One leucine stood out at this site. It sat beside a tryptophan on a loop of our target, the bleomycin resistance protein from Sinomicrobium oceani, and the starting nanobody gathered both framework and CDR3 side chains around it.

The target sequence: MLKAIHPKLPMRNKNQTRDFYLRKLGFKEFGQADFEGYLMIEKDSVQLHFFEFVDLDPKENYGQVYIRTDTIDALYQQLLERNISIHPNGALENKLWGQREFSILDPDNNLLTFGQDIKKHRY

The starting nanobody: QVQLQESGGGLVQAGGSLRLSCAASGSGSIILETGWYRQAPGKEREQVAGITRSGGTNYADSVKGRFTISRDNDTVYLQMNSLKPEDTAVYYCAAIAIDLDEHFMLLAYWGQGTQVTVSS

Predicted complex (target, then binder):
Amino acid sequence: MLKAIHPKLPMRNKNQTRDFYLRKLGFKEFGQADFEGYLMIEKDSVQLHFFEFVDLDPKENYGQVYIRTDTIDALYQQLLERNISIHPNGALENKLWGQREFSILDPDNNLLTFGQDIKKHRY
Amino acid sequence: QVQLQESGGGLVQAGGSLRLSCAASGSGSIILETGWYRQAPGKEREQVAGITRSGGTNYADSVKGRFTISRDNDTVYLQMNSLKPEDTAVYYCAAIAIDLDEHFMLLAYWGQGTQVTVSS
């Protein structure tokens, strides 16, 4: 039985990534050990890992995650209040594929898309 | 990115036919599905028909048997037969695509719309 999946994303600067996810997105560090060049963070039931890649070109970073939530409107408002920039093509809206979504970029251009199932009314 | 241009709308009497065209252009995207959507005044926009990258089609129940979606190269067509006054709406072409230049985001691209008016 598989238990969980934890994405590993690149970061150029561990302190920059720690600051963004903890202070801006409300994550907490996971684990007791502080490994050089590696970061583990969690919020609610979501856990992300980062490996240091100092020479990463952000324009070539294809790292991304899709994070499901059941409180997307409240989450979106919280992030706006913390001055997090929304991706220009990723504003909060109902999508044709049945998801209400928005997207942000972290400091290394990892794409975080947040999504919630749209419930349709029946006739 | 994808640019979509609709054409073929107009005024037609009930029982008549129209053929809508949606020409796609642009680069840096992989189109997964192209569809036709419609919106009558005061109503929500609804999908009328769709065609996937592999050629699979889908239709709203209200148009099955009357409308046919097809694709030829970069142009998607909606053949509308046996038109009814309730088919009156602005018809939009939309493409669901992966944008290779925007972090492989799944995005929707819309045309400007074309009016279809069916008189009784």

Every structure and outcome here came from comparing computer predictions, and nothing was measured. Residues were numbered sequentially along each chain, with no antibody scheme.

That leucine was target Leu96, and against it lay the binder's Tyr37, Ile96, Ala108 and Trp110. Other CDR3 residues reached across to target Tyr62, Gln64, His87, Asn89 and Leu111. At each step, a script made an edit to the best design so far, which we'll call the parent.

## Step 1: Ala108Phe

Ala108Phe, in CDR3, sharply reduced predicted binding. The alanine had rested against target Leu96, and with phenylalanine the nanobody could not be placed reliably. The ring was probably too bulky for that space, and the parent stayed.

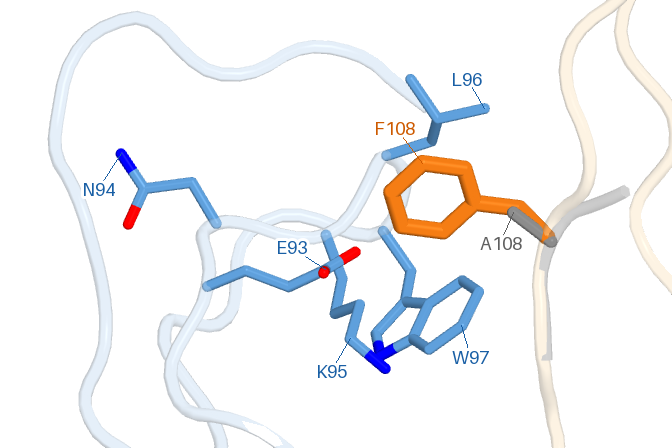
Ala108Phe is shown by target Lys95, Leu96 and Trp97, with the old side chain gray, the new one orange and target residues blue. Here and below, any dashes link polar atoms that lie close in one sampled model; some don't hold up in repeat predictions, and the text doesn't count them.

## Step 2: Leu107Phe

Next door, Leu107Phe ranked worse and was dropped. Leucine had leaned on target Asn89, while the variant gave no trustworthy pose. Both side chains are hydrophobic, so the trouble may have been size or shape.

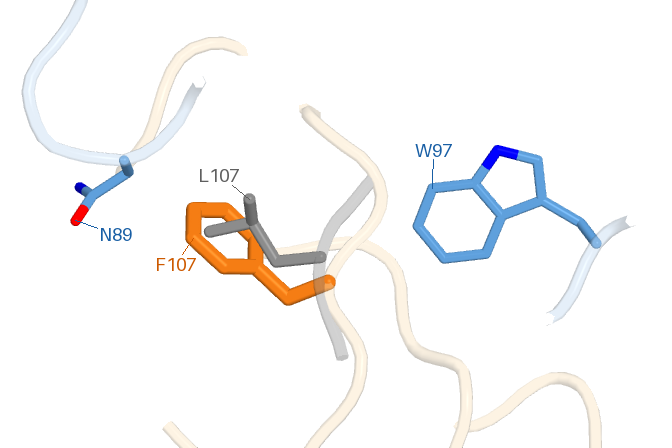
Leu107Phe appears with target Asn89 and Trp97.

## Step 3: His103Asn

His103Asn, in the middle of CDR3, left predicted binding essentially unchanged. Asparagine kept the packing against target Leu105 and Leu111, but traded a hydrogen bond from its backbone to target Gln64 for one to target His87. The exchange apparently came out even, and histidine stayed.

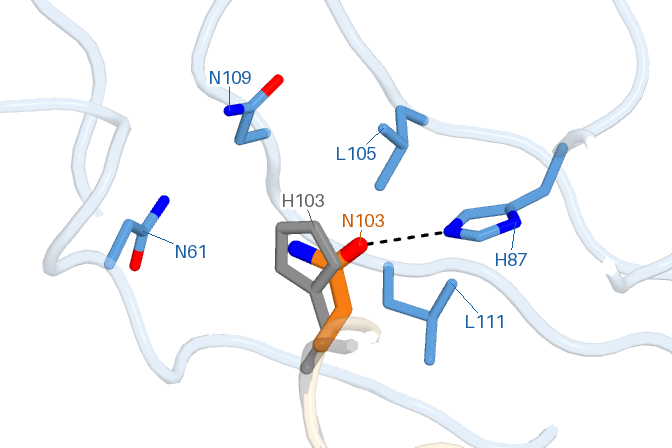
His103Asn is drawn among target His87, Leu105 and Leu111.

## Step 4: Ile96Leu

With Ile96Leu, early in CDR3, the design ranked far worse. The binder's isoleucine had nestled against target Leu96 and Trp97, and its isomer left the complex uncertain. Isoleucine branches closer to the backbone, a shape that may have suited this spot, and it was retained.

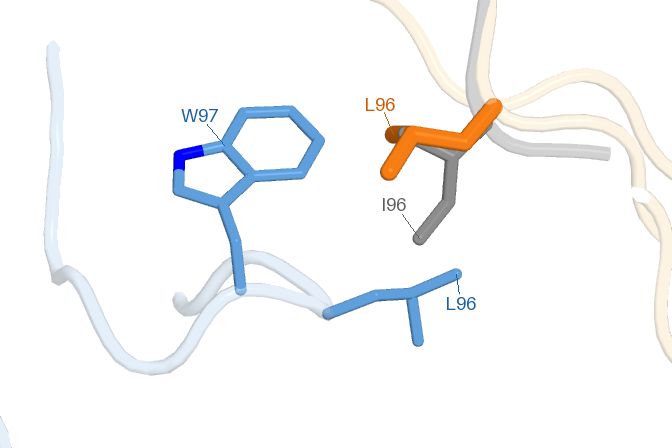
Binder edit Ile96Leu is shown beside target Leu96 and Trp97.

## Step 5: Phe104Met

Phe104Met made no real difference to the ranking and was not kept. The CDR3 ring had lain against target Tyr62, whereas methionine only grazed Tyr62 and Gln64. That suggested the aromatic contact contributed little.

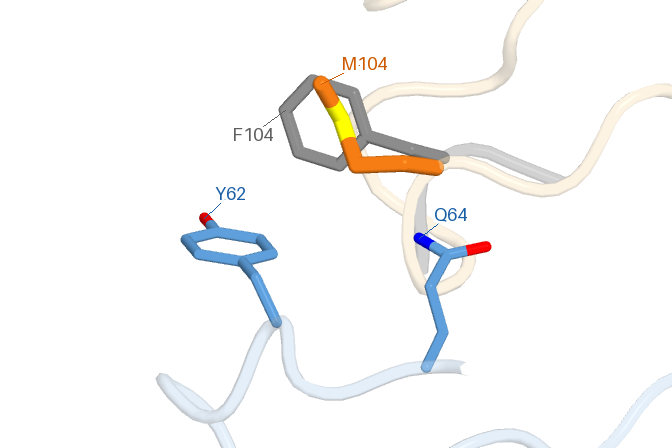
Phe104Met appears alongside target Tyr62 and Gln64.

## Step 6: Asp99Tyr

Asp99Tyr improved predicted binding and gave us a new parent. This CDR3 aspartate had made no consistent contact, and tyrosine merely brushed target Asn89. Look further along the loop, though. Binder Glu102 gave up its hydrogen bond to target Asn89, formed one with Asn109 and settled against Tyr62. Binder His103 left target Leu105 and bonded to the backbone of Asn109. The benefit may therefore have been indirect, through a repositioned loop.

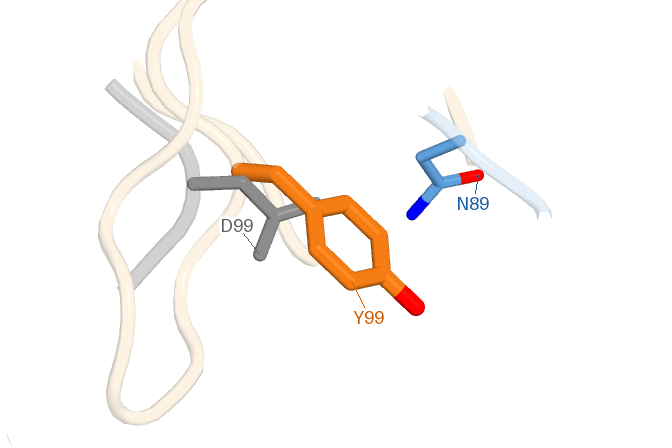
Asp99Tyr is shown with target Asn89.

## Step 7: Ala94His

Predicted binding fell steeply with Ala94His, at the base of CDR3. Alanine had only skimmed target Leu96, yet histidine left no dependable pose and was discarded. A residue with little target contact can still have little room to grow, which was perhaps the case here.

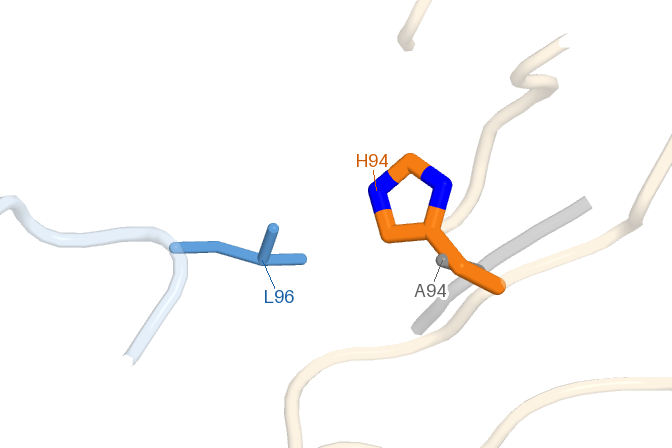
Ala94His is drawn near target Leu96.

## Step 8: Glu102Thr

Glu102Thr ranked better and was carried forward. Glutamate had touched target Tyr62 and hydrogen-bonded to Asn109. Threonine instead bonded to the backbone of target Lys59 and lay along Glu60, Asn61 and Tyr62. Its CDR3 neighbor His103 also gained a bond to the backbone of target Asn61 and packing against Gln64. A short, neutral side chain plausibly let the loops sit closer, without bringing a negative charge up to target Glu60.

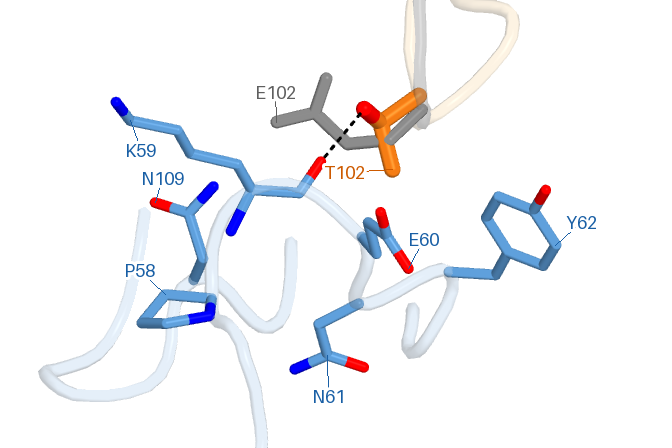
Glu102Thr appears with target Lys59, Glu60, Asn61, Tyr62 and Asn109.

## Step 9: Tyr99Leu

After Tyr99Leu, predicted binding was about the same, so tyrosine remained. Leucine made a similar glancing contact with target Asn89, and binder His103 picked up a bond to the backbone of target Gly63. The earlier gain at this position apparently did not require an aromatic ring, and may have come from losing the aspartate.

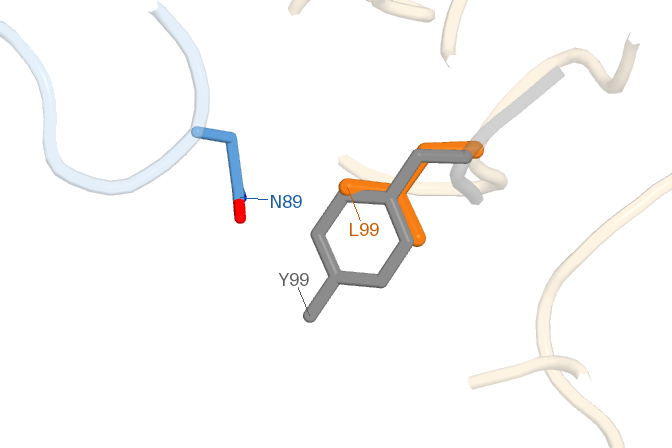
Tyr99Leu is shown next to target Asn89.

## Step 10: Met105Leu

Met105Leu ranked far below the parent and was set aside. The CDR3 methionine had spanned target His87, Asn89 and Leu111, but leucine held on to Asn89 alone. Methionine is long, unbranched and flexible, and it probably reached a surface that the shorter, forked leucine could not.

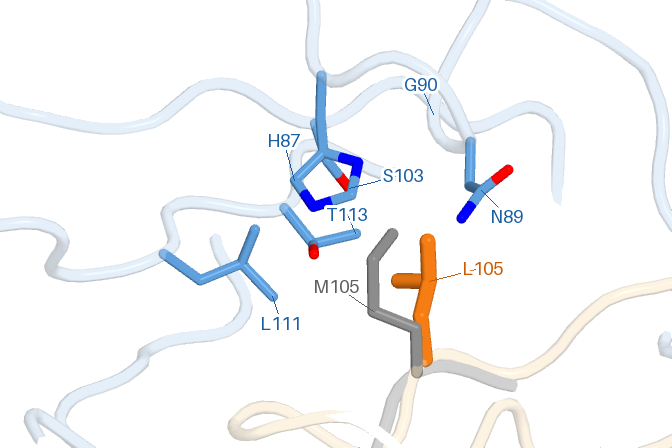
Binder edit Met105Leu is drawn among target His87, Asn89 and Leu111.

## Step 11: His103Asn

His103Asn came up again, and this time predicted binding was greatly reduced. By now histidine was bonding to the backbones of target Asn61 and Asn109 and fitting against Tyr62, Gln64, Asn109 and Leu111. Asparagine kept the backbone bond to Gln64 and the Leu111 contact and added a bond to His87, but lost the rest. Binder Thr102 also let go of target Lys59 and Asn61.

So an edit that had been neutral became costly, presumably because histidine had more to lose in this parent. It stayed in place.

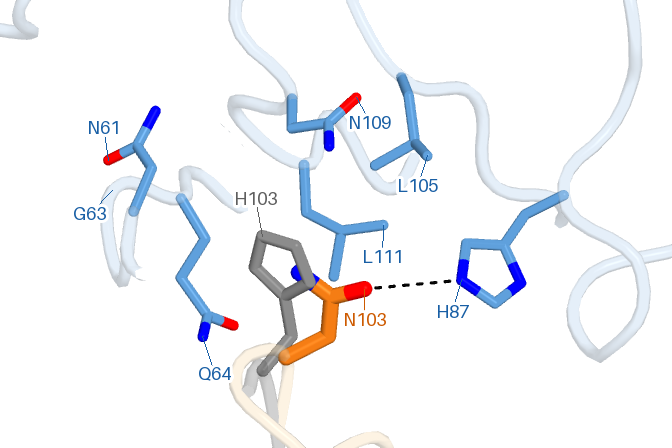
His103Asn appears with target Asn61, Gln64, His87, Asn109 and Leu111.

## Step 12: His103Ser

His103Ser also ranked far worse and was rejected. No reliable complex emerged, so we had no new contacts to read. Serine can form hydrogen bonds, but it was likely too short to bridge target Asn61 and Asn109 as histidine had.

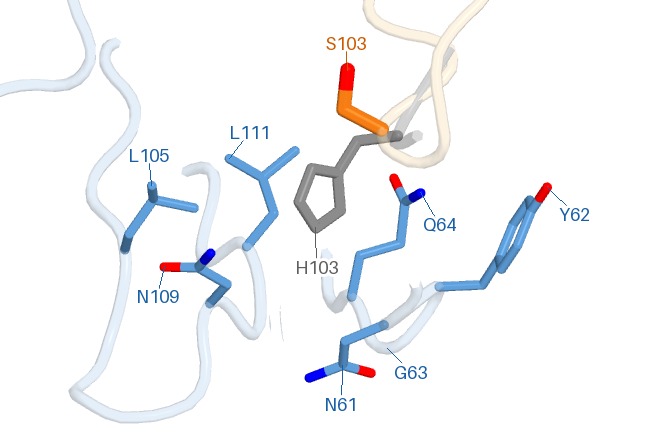
His103Ser is shown amid target Asn61, Tyr62, Gln64 and Asn109.

## Step 13: Ala108Asp

Ala108Asp brought a large improvement in predicted binding and became part of the parent. Where alanine had simply touched target Leu96, aspartate lay against Lys95, Leu96 and Trp97, hydrogen-bonded to the Leu96 backbone and formed a salt bridge with Lys95. In the binder's framework, Gln47 gained contact with target Tyr123.

The new carboxylate did sit near the like charge of target Glu93, but the gains seemed to outweigh that. Unlike phenylalanine, aspartate offered this loop a compact polar partner.

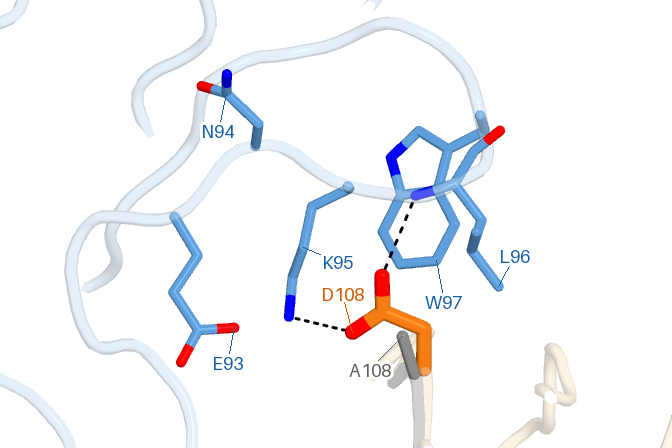
Ala108Asp is drawn beside target Glu93, Lys95, Leu96 and Trp97.

## Step 14: Asp108Asn

Asp108Asn ranked about level with the parent, which kept its aspartate. Asparagine lost the salt bridge and the contact with target Trp97, but replaced the repulsion at Glu93 with a hydrogen bond. Packing against target Lys95 and Leu96 survived, as did the bond to the Leu96 backbone. Those shared features may have mattered more than the charge.

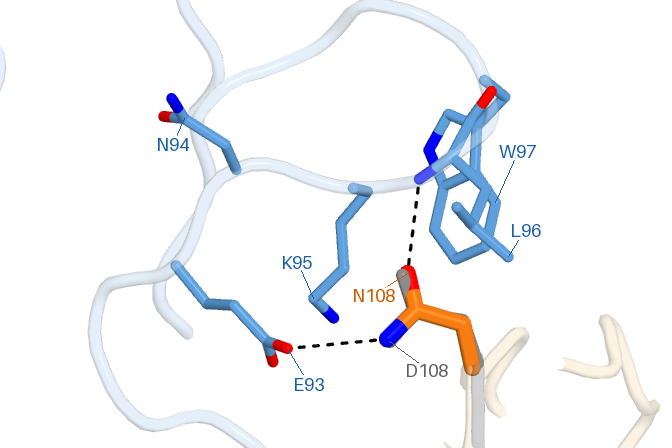
Asp108Asn appears by target Glu93, Lys95 and Leu96.

## Step 15: Ile96Leu

Repeated on this parent, Ile96Leu reduced predicted binding, though less severely than before, and was dropped again. The new leucine met target Leu96 and Trp97 just as isoleucine had, and binder Glu44 even gained a salt bridge to target Lys120. The contacts did not explain the loss.

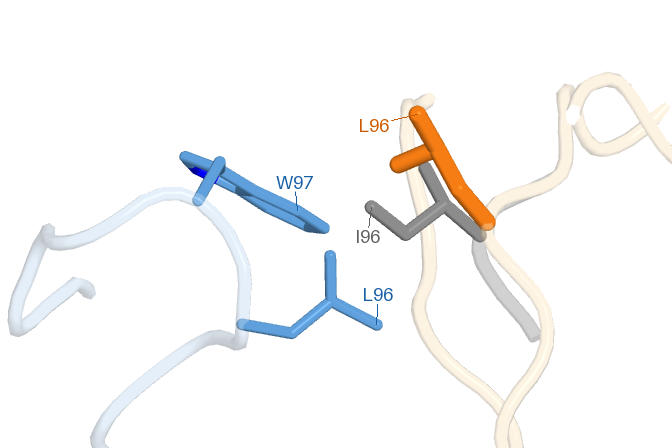
Binder edit Ile96Leu is drawn with target Leu96 and Trp97.

## Step 16: His103Ile

His103Ile cut predicted binding heavily, leaving the parent as it was. Of histidine's contacts, isoleucine preserved only target Leu111. Its neighbors suffered too, as binder Thr102 lost target Asn61 and binder Met105 lost target Leu111. Hydrophobic bulk, it seemed, could not replace a ring that also made hydrogen bonds.

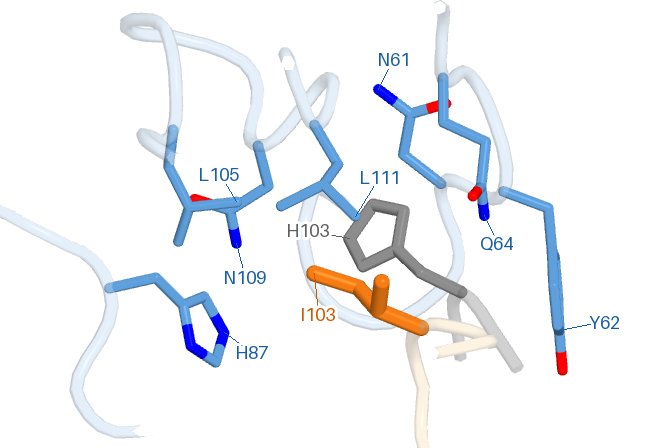
His103Ile is shown among target Asn61, Gln64, Asn109 and Leu111.

## Step 17: His103Gly

With His103Gly, the design ranked much worse, and histidine was kept. Glycine made only faint contact with target Asn61 and Tyr62. Binder Phe104 took over the backbone bond to target Gln64, while binder Thr102 left target Lys59, Glu60 and Asn61 for Asn109. The histidine side chain had probably helped hold this whole stretch of CDR3 in position.

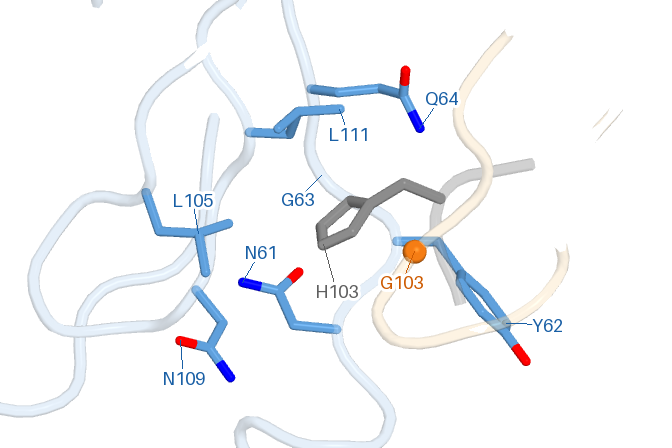
His103Gly appears with target Asn61, Tyr62, Gln64 and Asn109.

## The final design

The best design carried Asp99Tyr, Glu102Thr and Ala108Asp. It ranked far better than the start, and its interface was predicted with confidence.

Its sequence: QVQLQESGGGLVQAGGSLRLSCAASGSGSIILETGWYRQAPGKEREQVAGITRSGGTNYADSVKGRFTISRDNDTVYLQMNSLKPEDTAVYYCAAIAIYLDTHFMLLDYWGQGTQVTVSS

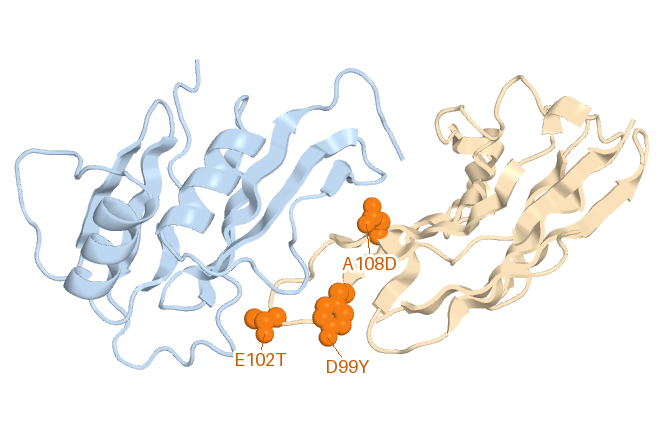
The whole final complex is shown with the target pale blue, the binder pale orange and the side chains that differ from the start as orange spheres.

So what did this target want? Around target Leu96 and Trp97, the predictions favored isoleucine at binder position 96 and a compact polar residue at 108, either aspartate or asparagine, able to bond to the target backbone. Binder Tyr37, Leu106 and Trp110 completed that hydrophobic patch, and the framework also reached target Arg122 and Tyr123, though none of those binder residues was varied.

Across the rest of the site, the predictions favored a short, neutral threonine at binder position 102, histidine at 103 to link the backbones of target Asn61 and Asn109, and a flexible methionine at 105 to reach target His87 and Leu111. Binder position 99 accepted tyrosine or leucine, and 104 tolerated methionine when it was tried.

The things to avoid, by these predictions, were rings at binder positions 94, 107 and 108, seemingly mild swaps to leucine at 96 and 105, and replacing His103 once its hydrogen bonds to the target backbone had formed.